The starting design was a nanobody (VHH) modelled against a GYD family protein, where it lay across a helix and reached a neighbouring strand with its CDR3 loop. All structures and binding effects here were computed, so experiments might tell a different story.

Target sequence: MLTFILLGRLTSLALEQAREFKERDRRAAKIIKDAGGNLVSLYYTYGQYDFVAIIEAPSQDVMTMILIEIGRFSTVCSETLMAMPPDQLYQIIENFPEHER

Starting nanobody: QVQLVESGGGLVQAGGSLRLSCAASGFTFRNYVDGWYRQAPGKQRELVAAISDNGGTFYGDSVKGRFTISRGNAKNTVYLQMNSLSVEDTAVYYCARYGVDESRGRITISSSYWGQGTQVTVSS

Here is the predicted structure of the unmutated complex.
Amino acid sequence: MLTFILLGRLTSLALEQAREFKERDRRAAKIIKDAGGNLVSLYYTYGQYDFVAIIEAPSQDVMTMILIEIGRFSTVCSETLMAMPPDQLYQIIENFPEHER
Amino acid sequence: QVQLVESGGGLVQAGGSLRLSCAASGFTFRNYVDGWYRQAPGKQRELVAAISDNGGTFYGDSVKGRFTISRGNAKNTVYLQMNSLSVEDTAVYYCARYGVDESRGRITISSSYWGQGTQVTVSS
């Protein structure tokens, strides 16, 4: 399972339908689950983005399909970041090859 | 300009087969996903099949094992082979292409384009 961070903005249409946020989020979670992923967390935010979501998916191709299907239902996704757990980064650093001189 | 044109629809008897084609022109995308969608009267448009630029395929549950999505050699044509058709497959079928920006682990769906659709009618 890979982890992705979705940085999203709501369309003007989505904002006009504020009473439907809960059902839209349920539909998004179902789309993600049906694709073999998992919606780990969702936060509505202030500032440059309107929401942030953490999503697990088995591959980048699956995540791309998730983004397409979610976007069809009035959500604008500004970008999605592939995430690396900190421990994975620490292992990469510890395994840097030493250079001979 | 990007254009998508579907063809190959028509009338077919239940149990039969059809092959849909989608001709794509005017593309500038490096990365993209092509898809076939369908809409029956009074229903929402639903995903039938999709294919990534790397050849990964995805199918809706109702068509798995019966339909096959593929691309032509020049990647200007997307096909949907539909076998074992039933009345429930009657719909307008749409081709779509989604531009995908992918850089350093960032993924953005940059654009979407749709064809005008082709009618598939399955008679009993």

Residues are numbered sequentially along each chain, not by an antibody scheme. The nanobody's CDR2 sat near the start of the target helix, around Asp61, while its framework residues Tyr37, Arg45 and Leu47 met the far end, around Glu69 and Arg72. From CDR3, Tyr98, Val100, Glu102 and Ile109 lined the helix, and Gly105 to Ile107 ran beside the target strand spanning Glu79 to Met82.

## G56T in CDR2

The G56T variant ranked better than the start and became the incumbent, the design on which further mutations were made. Gly56 had only grazed the target's Asp61. Threonine rested against that aspartate and hydrogen-bonded to it, and the nanobody's Asn54 gained a bond to it too. Supplying the carboxylate with hydrogen-bond donors probably accounted for the gain.

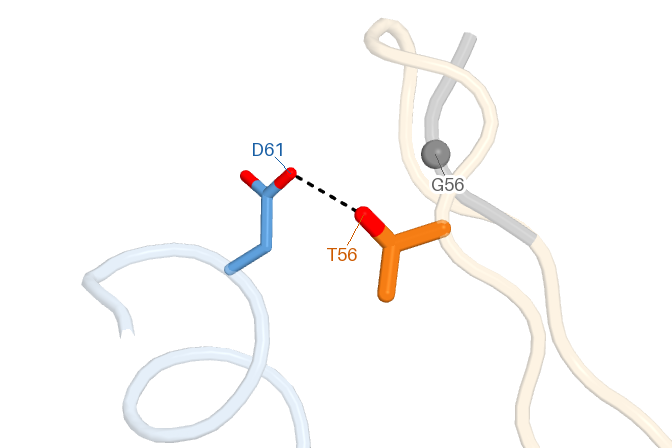
G56T beside target Asp61, with the old side chain in gray, the new one in orange and the target residue in blue. Only one of the repeated predictions is pictured each time, with dashes for its possible hydrogen bonds; a bond that most other predictions lack is treated as absent in the text.

## I107W in CDR3

I107W was predicted to impair binding severely. Ile107 had nestled among the target's Phe4, Gln60 and Leu67 while pairing its backbone with that of Thr80. The tryptophan variant could not be placed reliably, so its contacts were unknown, but an indole ring may simply have been too large for this pocket.

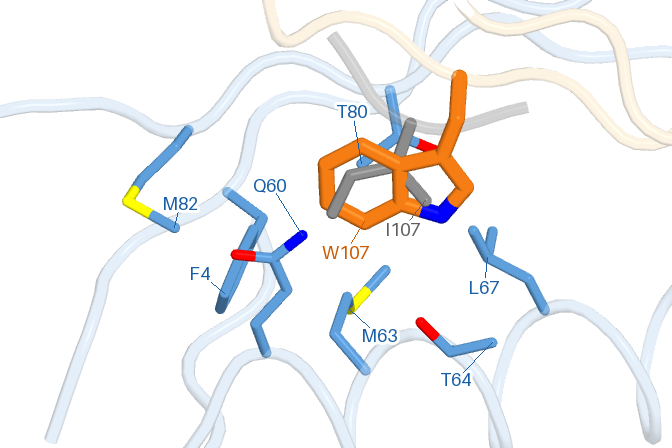
I107W among target Phe4, Gln60, Met63, Thr64, Leu67, Thr80 and Met82.

## E102Y in CDR3

E102Y outperformed the incumbent in silico and was carried forward with G56T. Glutamate had hydrogen-bonded to the target's Gln60, whereas tyrosine lay against Gln60 and bonded to Thr64. A ring with a polar tip plausibly suited this patch by offering both packing and a hydrogen bond.

Contacts shifted elsewhere too. The nanobody's Thr56 met target Met65 as its Leu47 and Ala50 left that residue, its Phe58 reached target Asp34 and Ala35, and its Tyr37 lost a bond to target Glu69.

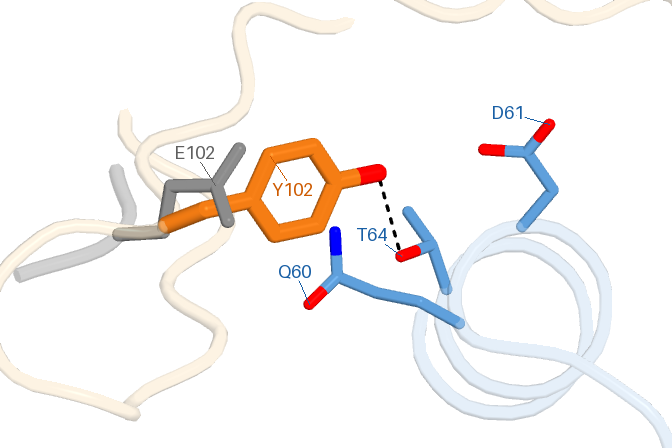
E102Y next to target Gln60, Asp61 and Thr64.

## S52R in CDR2

Predicted binding was essentially unchanged by S52R, which was not kept. In the incumbent, Ser52 touched and hydrogen-bonded to the target's Asp61, and arginine substituted a salt bridge. Several contacts elsewhere reverted to their starting arrangement. The charge pairing may have been offset by the cost of ordering and desolvating a long side chain.

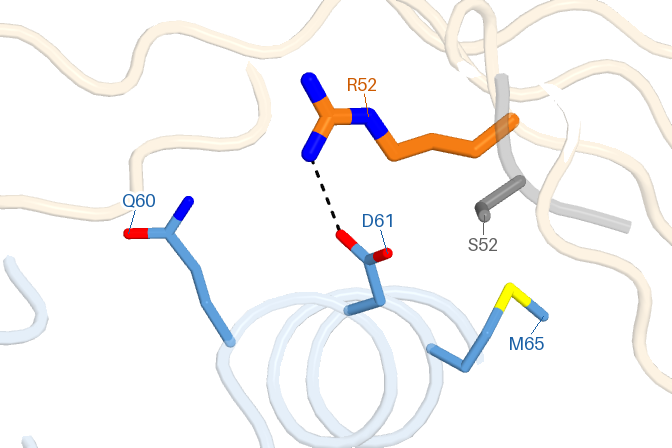
S52R near target Gln60, Asp61 and Met65.

## D53T in CDR2

D53T ranked about level with the incumbent, which stayed in place. Neither aspartate nor threonine made a lasting contact with the target, which probably explained why removing a charge here mattered so little.

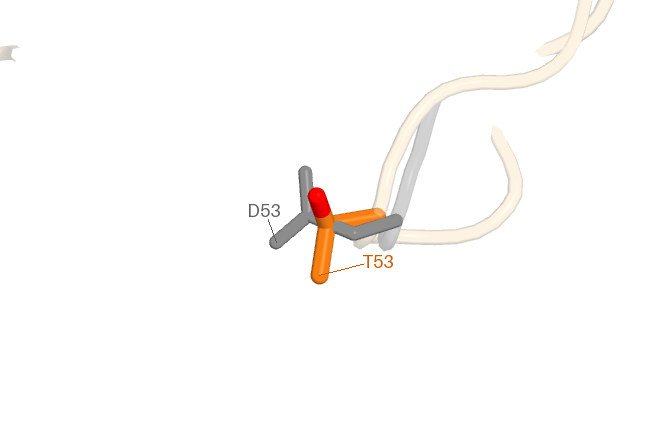
D53T, with no target residue close enough to be drawn.

## R106P in CDR3

R106P ranked far worse and was dropped. Arg106 had leaned on the target's Leu81. Proline touched Thr80 instead, and the backbone hydrogen bond between the nanobody's Gly105 and target Met82 disappeared. Proline restricts the backbone and lacks an amide hydrogen, so it likely distorted the stretch of CDR3 that paired with the target strand.

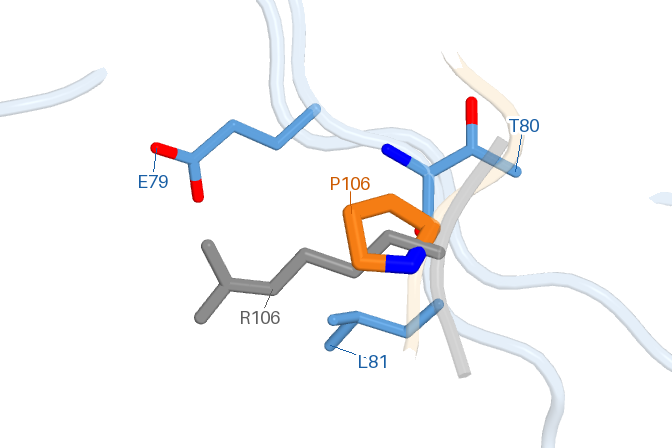
R106P alongside target Glu79, Thr80 and Leu81.

## F58V in CDR2

The F58V variant performed much like the incumbent in silico and was set aside. Phenylalanine had contacted the target's Asp34 and Ala35, while the smaller valine touched Met65. The exchange appeared roughly even, suggesting that the aromatic ring was dispensable.

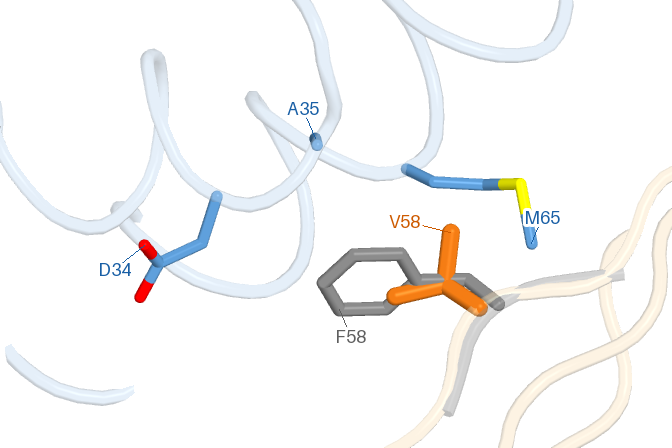
F58V with target Asp34, Ala35 and Met65.

## V100Y in CDR3

With V100Y, predicted binding was sharply reduced, so valine stayed. Val100 had sat against Thr64 on the target helix, and the tyrosine variant yielded no trustworthy arrangement of the complex. One plausible reading was that a space suited to a compact side chain could not easily take a long aromatic one.

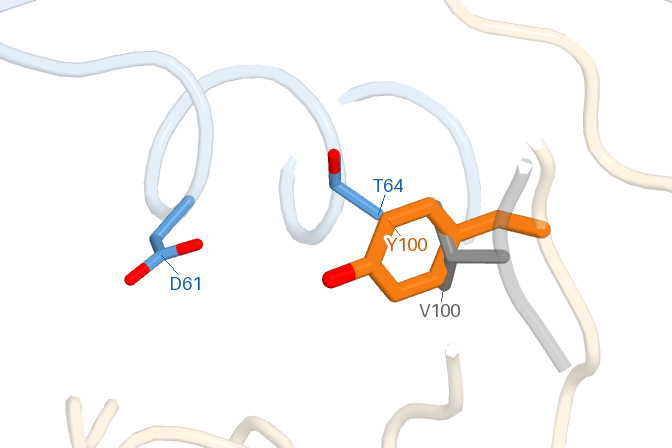
V100Y beside target Asp61 and Thr64.

## Y98S in CDR3

Y98S underperformed by a wide margin in silico and was discarded. Serine still touched the target's Ile68, as tyrosine had, but the backbone hydrogen bond linking the nanobody's Arg45 to target Arg72 was lost. A small polar side chain probably covered the hydrophobic isoleucine far less well than a broad ring did.

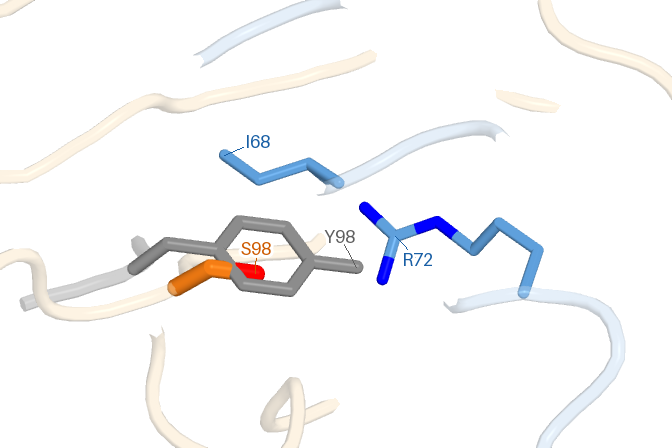
Y98S near target Ile68 and Arg72.

## S52T in CDR2

S52T made no appreciable difference to predicted binding, and serine was retained. Threonine preserved both the hydrogen bond and the close contact with target Asp61, as might be expected of another small hydroxyl residue. Changes elsewhere seemed to balance: for example, the nanobody's Tyr37 regained its bond to target Glu69 while its Arg45 lost the bond to target Arg72.

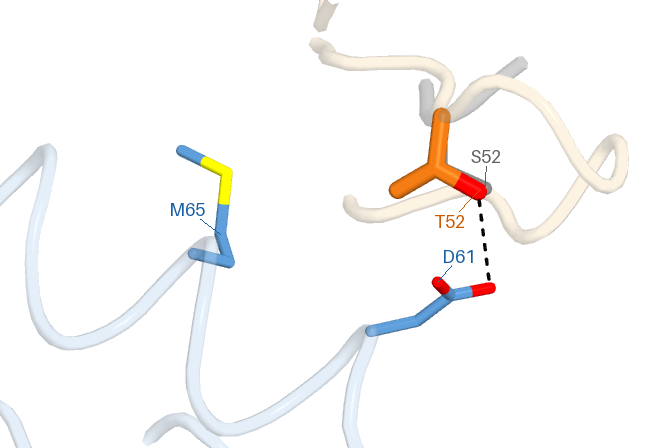
S52T next to target Asp61 and Met65.

## G105I in CDR3

G105I was predicted to impair binding greatly and was not adopted. The backbone hydrogen bond to target Met82 survived, and only the contact between the nanobody's Phe58 and target Asp34 was lost, too little to explain the drop. Glycine can adopt backbone angles that are costly for other residues, and the loop may have depended on that freedom.

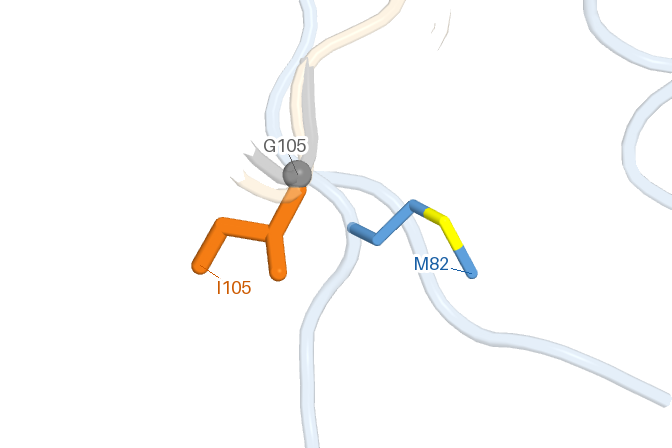
G105I beside target Met82.

## G105V in CDR3

G105V also ranked far worse, leaving glycine in place. The bond to target Met82 again persisted, and the nanobody's Phe58 even added a contact with target Met65. Valine and isoleucine both branch close to the backbone, so loop strain would fit both results, though the contacts did not demonstrate it.

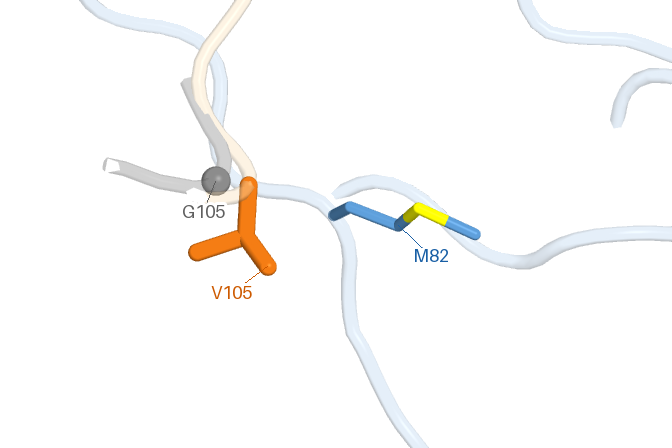
G105V beside target Met82.

## F58Y in CDR2

F58Y left the ranking about where it was and was not carried forward. Tyrosine kept phenylalanine's contact with the target's Ala35 but not the one with Asp34. Its hydroxyl found no hydrogen-bond partner on the target, so it apparently had little to add.

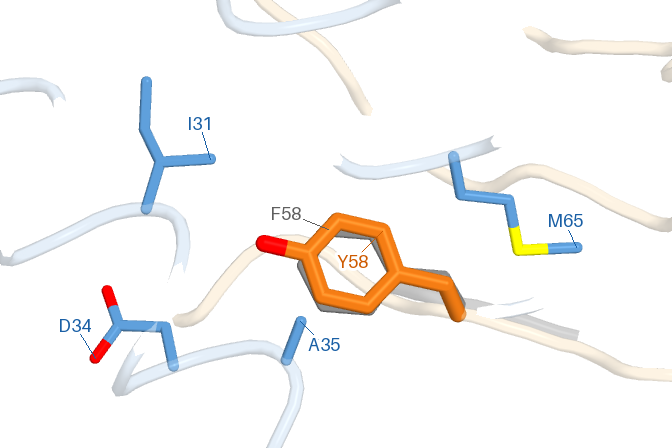
F58Y among target Ile31, Asp34, Ala35 and Met65.

## Y98H in CDR3

Y98H reduced predicted binding, so tyrosine remained. Histidine maintained the contact with target Ile68, while the nanobody's Phe58 slipped away from target Asp34. The penalty was milder than with serine, consistent with a smaller, more polar ring replacing only part of tyrosine's hydrophobic surface.

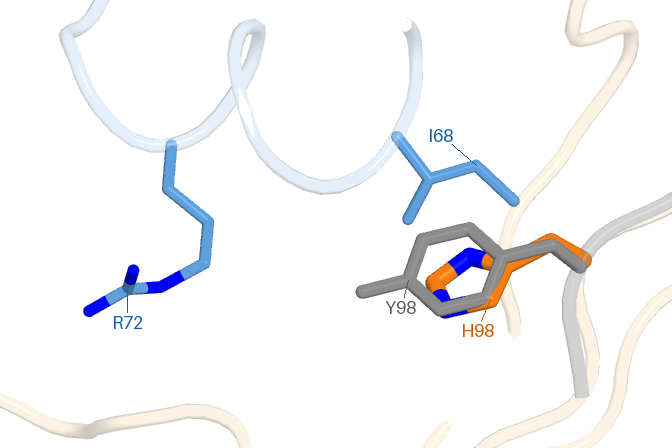
Y98H near target Ile68 and Arg72.

## I107M in CDR3

The I107M variant underperformed in silico and was rejected. In the incumbent, Ile107 touched the target's Phe4, Gln60, Met63, Thr64, Leu67 and Thr80. Methionine retained all but Gln60 and kept the backbone bond to Thr80, while several CDR2 and framework contacts rearranged. Isoleucine's compact, branched shape probably fitted the pocket better than a flexible chain of similar volume.

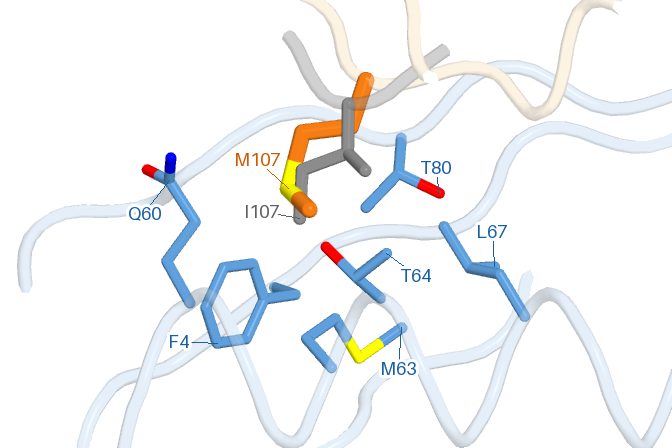
I107M among target Phe4, Gln60, Met63, Thr64, Leu67 and Thr80.

## F58M in CDR2

F58M was predicted to improve binding and joined G56T and E102Y in the incumbent. Methionine gave up phenylalanine's contacts with the target's Asp34 and Ala35 and settled against target Met65. Valine had reached the same residue without benefit, so that contact alone was not the explanation. The longer, more pliable side chain may have fitted this hydrophobic spot more snugly.

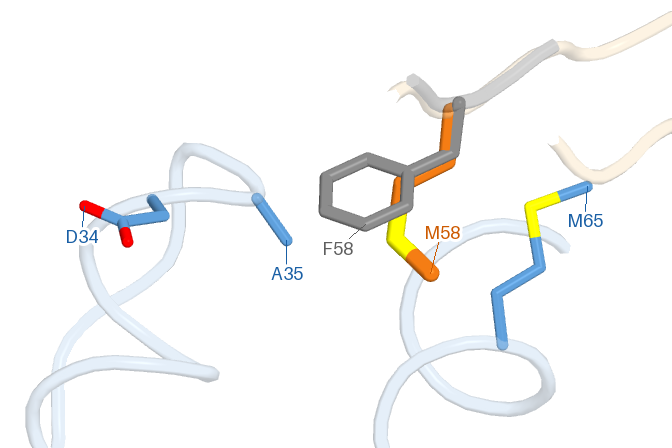
F58M with target Asp34, Ala35 and Met65.

## V100Y alongside Met58

Made on the updated incumbent, V100Y again ranked far worse and was dropped. This time tyrosine could be placed, touching target Thr64 as valine had. However, the nanobody's Tyr102 lost its hydrogen bond to that threonine, and target Asp61 lost both its bond from nanobody Asn54 and its packing with nanobody Thr56. The extra bulk seemed to push neighbouring residues off the helix.

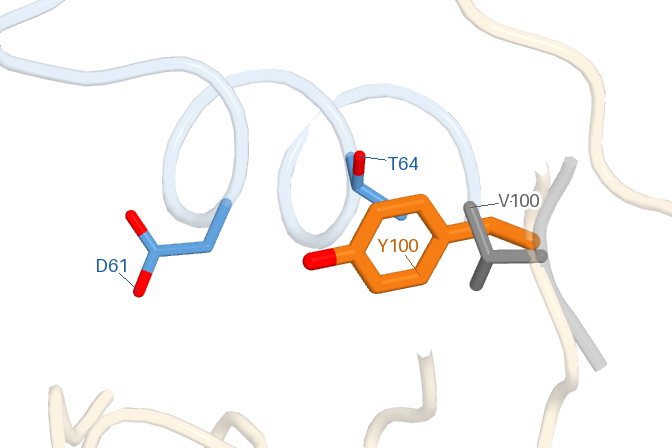
V100Y with target Asp61 and Thr64.

## The resulting design

The best design overall combined G56T, E102Y and F58M. It ranked far better than the start, and its interface was predicted with moderate confidence.

Final nanobody: QVQLVESGGGLVQAGGSLRLSCAASGFTFRNYVDGWYRQAPGKQRELVAAISDNGTTMYGDSVKGRFTISRGNAKNTVYLQMNSLSVEDTAVYYCARYGVDYSRGRITISSSYWGQGTQVTVSS

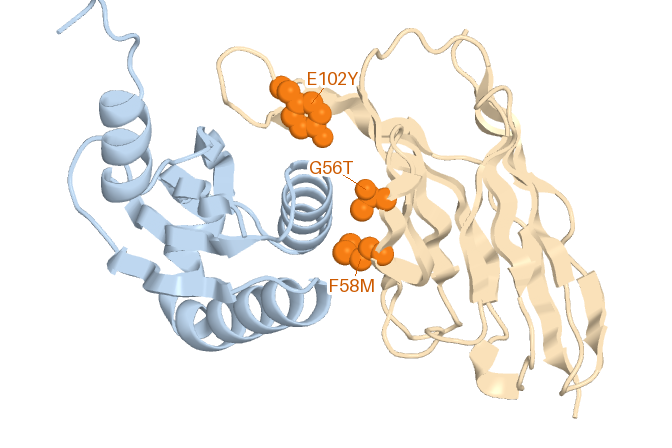
The whole final complex, with the target in pale blue, the nanobody in pale orange and the side chains changed by G56T, F58M and E102Y as orange spheres.

## What this target wants from a binder

The predictions favored a CDR3 that paired its backbone with the target strand while fitting closely against the helix. That meant glycine at binder position 105, an arginine at 106 that could lie on target Leu81 and pair with Glu79, and isoleucine at 107 in the largely hydrophobic pocket. Along the helix, they favored a broad aromatic ring at 98 over target Ile68, a compact valine at 100, and a tyrosine at 102 spanning target Gln60 and Thr64.

In CDR2, the preferred arrangement surrounded target Asp61 with hydrogen-bond donors from Ser52, Asn54 and Thr56, and set a flexible hydrophobic Met58 against target Met65. Binder positions 52, 53 and 58 tolerated every substitution tried, although a salt bridge from 52 brought no advantage.

The changes to avoid, by these predictions, all lay in CDR3: large aromatics at 100 or 107, methionine at 107, smaller polar residues at 98, branched side chains at 105 and proline at 106.